User: The target is a PqqD family protein from Bacteroides: MMIDNRILHTKNNLKLRKIGNQYMIVEVCDELINMSDVYSMNKTAANIWERIDKGGCTFDELLEFICDTYDVLKDKASYDLKKLLEEWESYGLIY
The starting antibody Fv is: VH: EVQLVESGGGLVQPGGSLRLSCAASGFTLRRYHIHWVRQAPGKGLEWVASIIAYSGYISYADSVKGRFTISADTSKNTAYLQMNSLRAEDTAVYYCARLNLNLEVGFYDRAFHYWGQGTLVTVSS VL: DIQMTQSPSSLSASVGDRVTITCRASQSIYDYLAWYQQKPGKAPKLLIYSATTLQSGVPSRFSGSRSGTDFTLTISSLQPEDFATYYCQQGDSTPYTFGQGTKVEIK
Where do they meet?

Model: VH CDR-H3 lies across the target's Y39 to A45 stretch and its helical face from K76 to Y91. The other VH loops reach target D37, V38, S90 and Y91, while VL meets Y79 and K83. Numbering is sequential along each chain. All structures and binding effects here are computed, not measured, and may be mistaken.

User: VL D92 hydrogen-bonds to target Y79 and holds K83 through a salt bridge and a backbone hydrogen bond. How does VL D92P compare with the parent sequence?

Model: It is predicted to bind far worse, with no reliable pose. Proline removes the charge and constrains the backbone, either of which could matter.

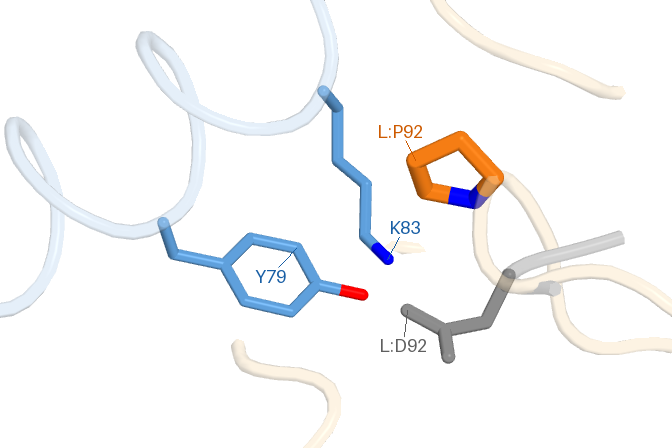
VL D92P near target Y79 and K83, with the old side chain gray, the new one orange and target residues blue. In every panel, a dashed line is a polar contact in that particular model; some don't hold up in repeat predictions, and the text doesn't count them.

User: VH H33 rests against target Y91. Does VH H33F retain, exceed or fall short of the parent's binding?

Model: It falls far short in the prediction. No dependable pose emerges, so contacts cannot say why.

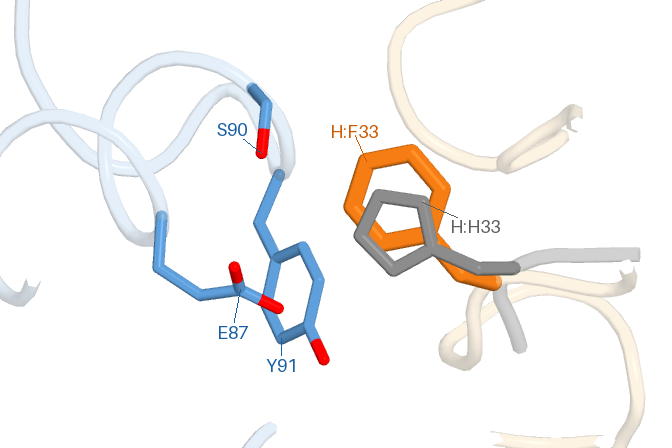
VH H33F near target E87, S90 and Y91.

User: VH R110 forms salt bridges with target E86 and E87, close to the like-charged K83. Can VH R110I out-bind the parent?

Model: No, predicted binding is far weaker and the pose is uncertain. Isoleucine cannot pair with the glutamates, which probably outweighs any relief from repulsion.

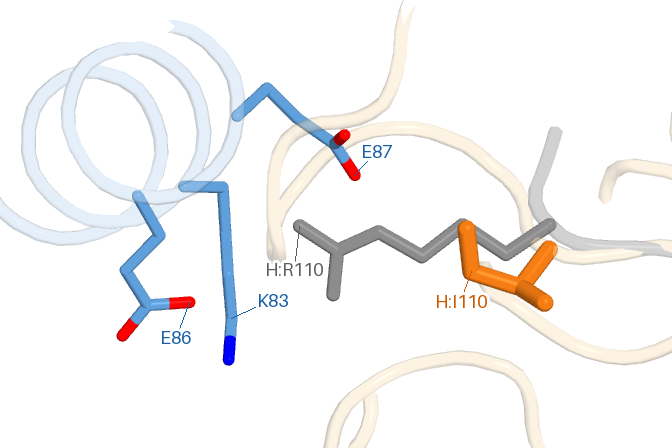
VH R110I laid onto the parent's pose, with target K83, E86 and E87.

User: Back at VL D92, the partner of target Y79 and K83, what is the consequence of VL D92V?

Model: Greatly reduced predicted binding, without a settled pose. Valine and proline both lack the carboxylate, suggesting that its polar contacts matter.

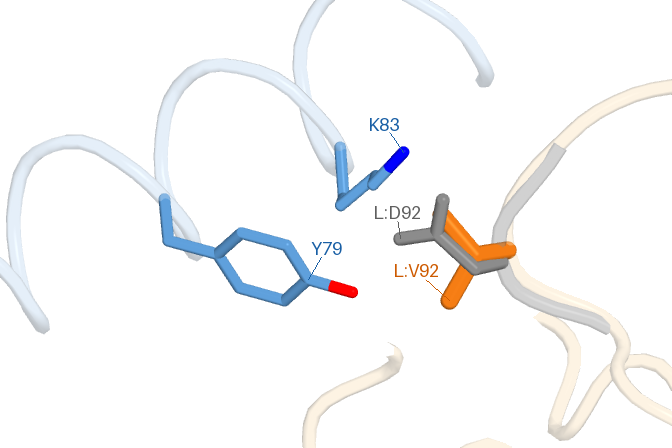
VL D92V laid onto the parent's pose, with target Y79 and K83.

User: VL I29 only grazes target Y79. What does VL I29Q do?

Model: It severely impairs modelled binding and leaves no trustworthy pose. So faint a contact does not explain this; isoleucine may support the loop's shape.

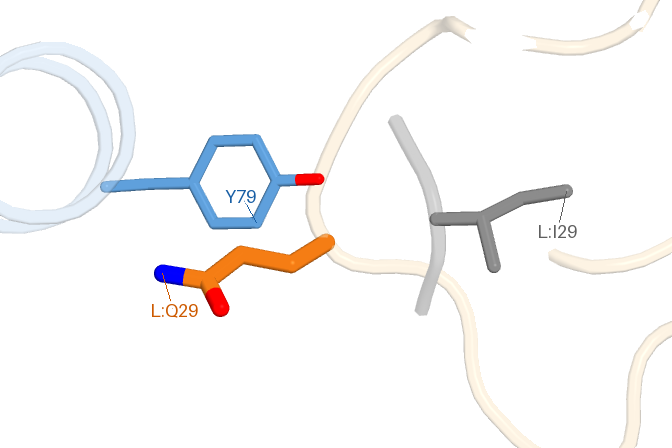
VL I29Q laid onto the parent's pose, with target Y79.

User: VH E104 lies against target N42. Is VH E104D likely to strengthen binding?

Model: Yes, the prediction improves. Aspartate keeps that contact and adds a hydrogen bond to the N42 backbone, probably because the shorter side chain places its carboxylate better. The edit joins the parent sequence.

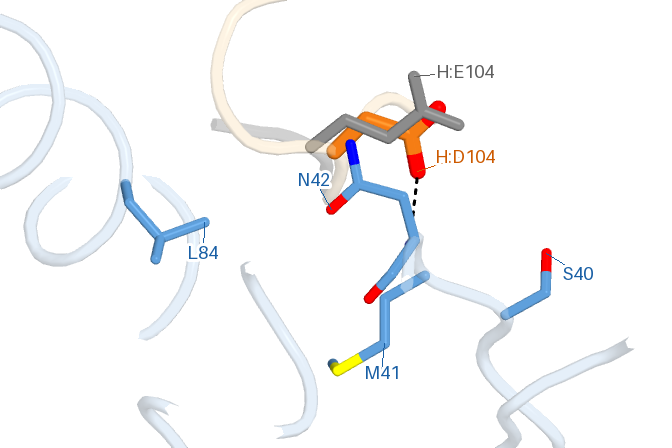
VH E104D near target S40, M41, N42 and L84.

User: VH I52 packs against target S90 and Y91. How does VH I52M compare?

Model: It is predicted to bind better and is carried forward. Methionine touches only Y91, while VH H33 gains contact with S90 and VH Y108 loses its packing against target D80. A flexible chain may fit better here, though the contacts give no clear explanation.

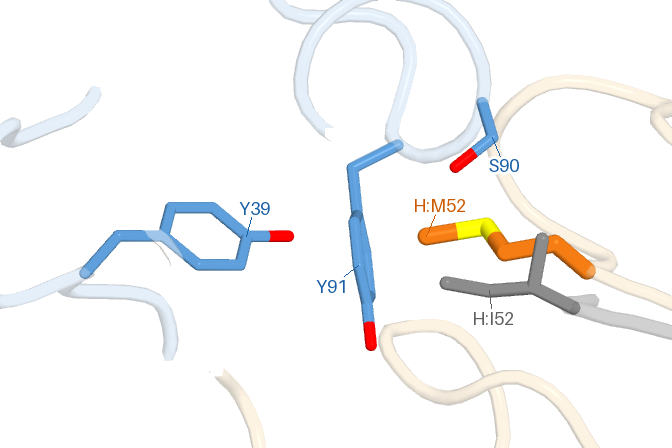
VH I52M near target Y39, S90 and Y91.

User: VH R110 now pairs with target E87, still near K83. Does VH R110D retain the parent's binding?

Model: It falls short, as modelled. Aspartate puts a negative charge beside E87, and VL D92 loses its salt bridge to target K83. Together with the isoleucine result, this suggests the position needs positive charge.

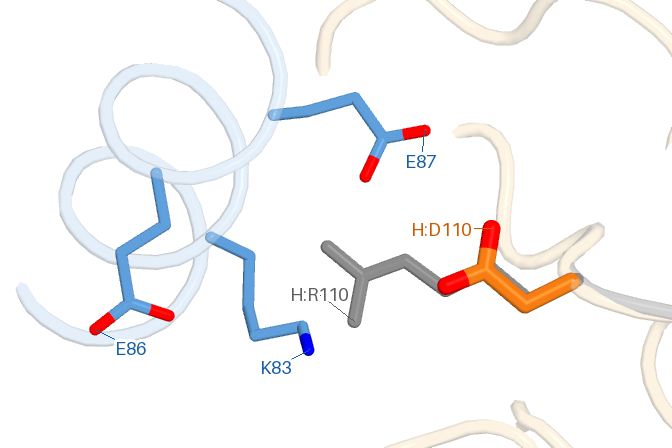
VH R110D near target K83, E86 and E87.

User: VH L101 sits against target Y39 and Y91. Can VH L101W out-bind the parent?

Model: No, it is predicted to be far weaker. Tryptophan keeps Y91 and trades Y39 for S40. VH L103 loses target Y91, VH V105 loses a backbone hydrogen bond to N42, and VH Y108 loses Y79, so the bulk probably displaces the loop.

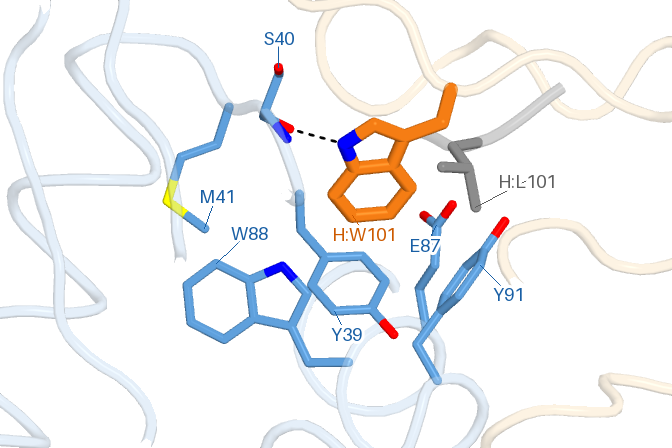
VH L101W near target Y39, S40, M41, E87, W88 and Y91.

User: VL Y30 leans on target Y79. What is the consequence of VL Y30R?

Model: Sharply reduced predicted binding. Arginine still touches Y79, but VH L103 loses target M41 and L93, and VH V105 loses its bond to N42. The aromatic ring may help set the whole Fv's orientation.

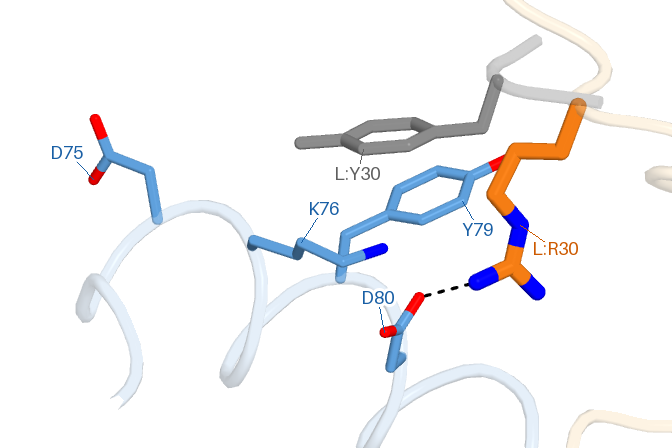
VL Y30R near target D75, K76, Y79 and D80.

User: VH Y108 hydrogen-bonds to target K76 and D80 and packs against Y79. What does VH Y108K do?

Model: It impairs predicted binding. Lysine forms a salt bridge with D80 but sits near the positive K76 and gives up Y79. VH R30 gains a salt bridge to target E27 and VH Y54 reaches G92, while VH V105 loses its N42 bond. Neutral tyrosine seems better suited to these mixed charges.

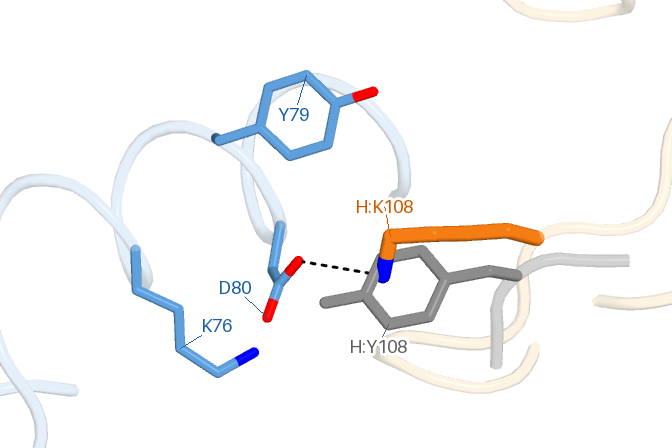
VH Y108K near target K76, Y79 and D80.

User: VH V105 touches target T44, A45 and L84, with a backbone hydrogen bond to N42. Is VH V105F likely to strengthen binding?

Model: Yes, the predicted gain is large. Phenylalanine keeps those contacts and adds I48, I66, D80 and L81, while VH Y108 packs against D80 again. The ring apparently fills a mostly hydrophobic pocket that valine only enters. This design becomes the parent sequence.

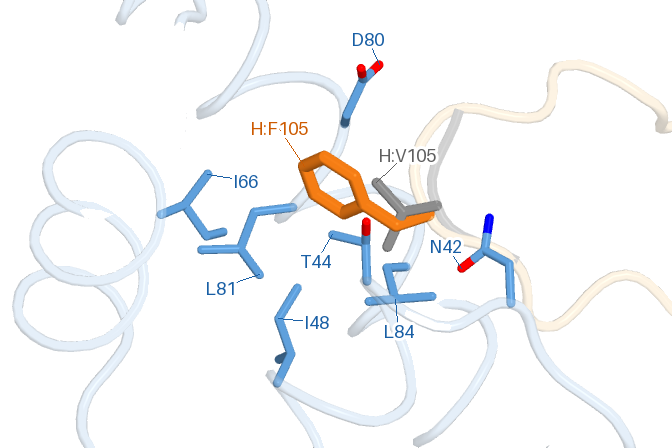
VH V105F near target N42, T44, I48, I66, D80, L81 and L84.

User: With VH F105 in that pocket, how does VH F105I compare?

Model: It is predicted to bind worse. Isoleucine keeps the N42 bond and touches T44, A45, D80 and L84, but misses I48, I66 and L81. Like valine, it seems too short.

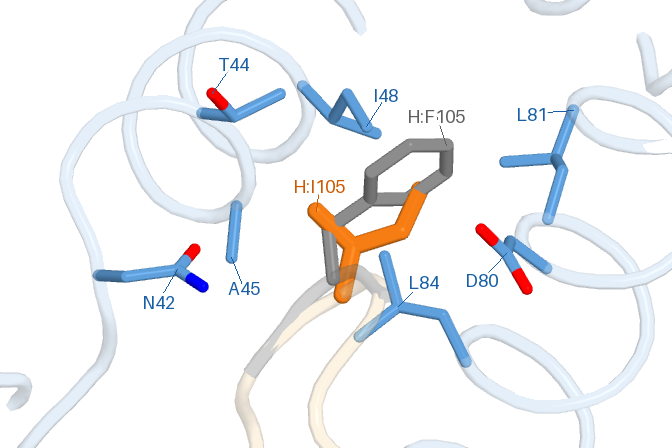
VH F105I near target N42, T44, A45, I48, D80, L81 and L84.

User: VH D104 touches target N42 and bonds to its backbone. Does the reversion VH D104E retain the parent's binding?

Model: It falls far short in the prediction. Glutamate touches N42 without the hydrogen bond. VH F105 loses its own N42 bond and its A45 contact, and VH Y108 stops packing against D80. Aspartate probably helps seat the loop.

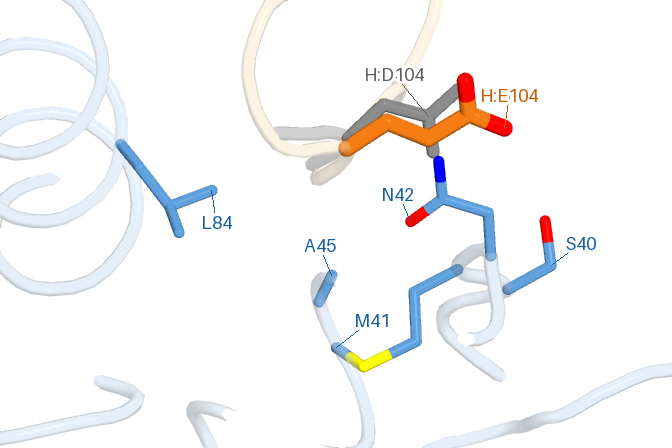
VH D104E near target S40, M41, N42, A45 and L84.

User: VH L103 nestles among target Y39, M41, W88, Y91 and L93, with a backbone hydrogen bond to W88. Can VH L103W out-bind the parent?

Model: No, predicted binding drops steeply, with no credible pose. Tryptophan is probably too large for a space that leucine already fills.

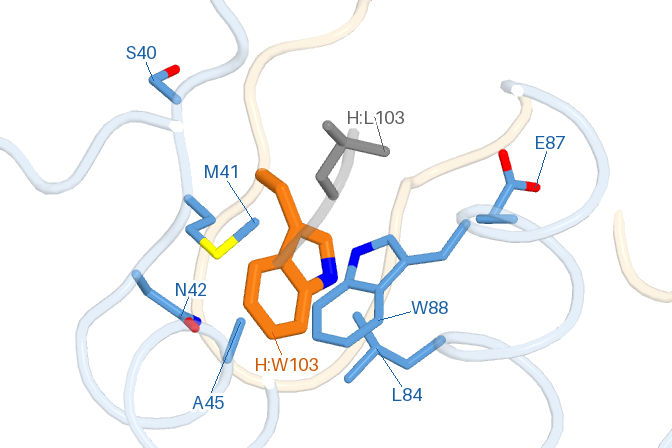
VH L103W laid onto the parent's pose, with target S40, M41, N42, A45, L84, E87 and W88.

User: VH H33 now touches target S90 and Y91 and hydrogen-bonds to S90. What is the consequence of VH H33F in this parent?

Model: Predicted binding is about the same, and the parent stays. Phenylalanine keeps both packing contacts but loses the hydrogen bond. Since this edit was very costly earlier, the improved interface may now absorb it.

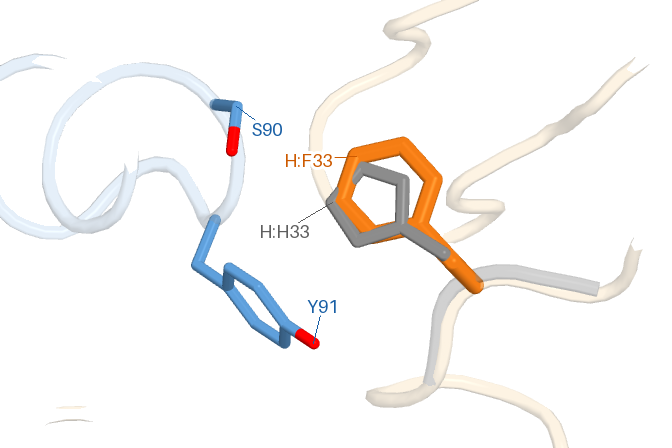
VH H33F near target S90 and Y91.

User: VH R30 forms a salt bridge with target D37. What does VH R30Y do?

Model: It leaves predicted binding roughly unchanged and is not kept. Tyrosine makes no lasting target contact, so the bridge appears dispensable, perhaps because VH R31 also pairs with D37 in the parent.

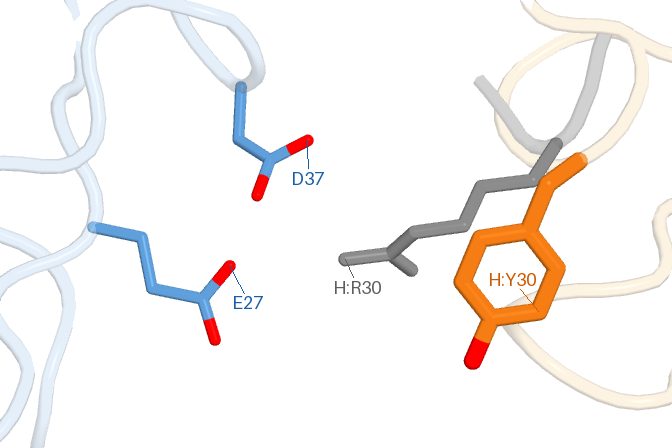
VH R30Y near target E27 and D37.

User: Which design is best overall?

Model: VH I52M/E104D/V105F, with VL unchanged, has a confidently modelled interface and is predicted to bind far better than the start.
Its sequence is: VH: EVQLVESGGGLVQPGGSLRLSCAASGFTLRRYHIHWVRQAPGKGLEWVASIMAYSGYISYADSVKGRFTISADTSKNTAYLQMNSLRAEDTAVYYCARLNLNLDFGFYDRAFHYWGQGTLVTVSS VL: DIQMTQSPSSLSASVGDRVTITCRASQSIYDYLAWYQQKPGKAPKLLIYSATTLQSGVPSRFSGSRSGTDFTLTISSLQPEDFATYYCQQGDSTPYTFGQGTKVEIK

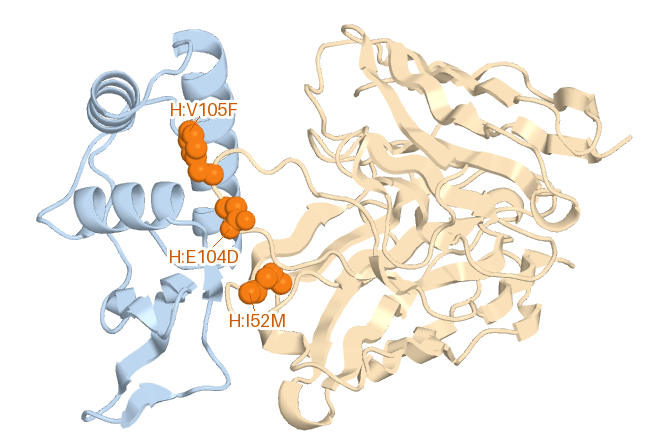
The final complex, with the target pale blue, the binder pale orange and side chains that differ from the start as orange spheres.

User: What does this target want from a binder?

Model: The predictions favor a closely fitted CDR-H3: phenylalanine at VH 105 reaching target I48, I66 and L81, a short aspartate at VH 104 bonding to the N42 backbone, and leucines at VH 101 and 103 against Y39 and Y91. Around these, they favor methionine at VH 52 against target Y91, tyrosines at VH 108 and VL 30 against Y79, arginine at VH 110 for E87, and aspartate at VL 92 for K83.

They disfavor tryptophan at either leucine, smaller branched residues at VH 105, glutamate at VH 104, positive charges in place of those tyrosines, glutamine at VL 29, and loss of the charge at VH 110 or VL 92. VH 30 appears more forgiving, while tolerance at VH 33 depends on the rest of the design.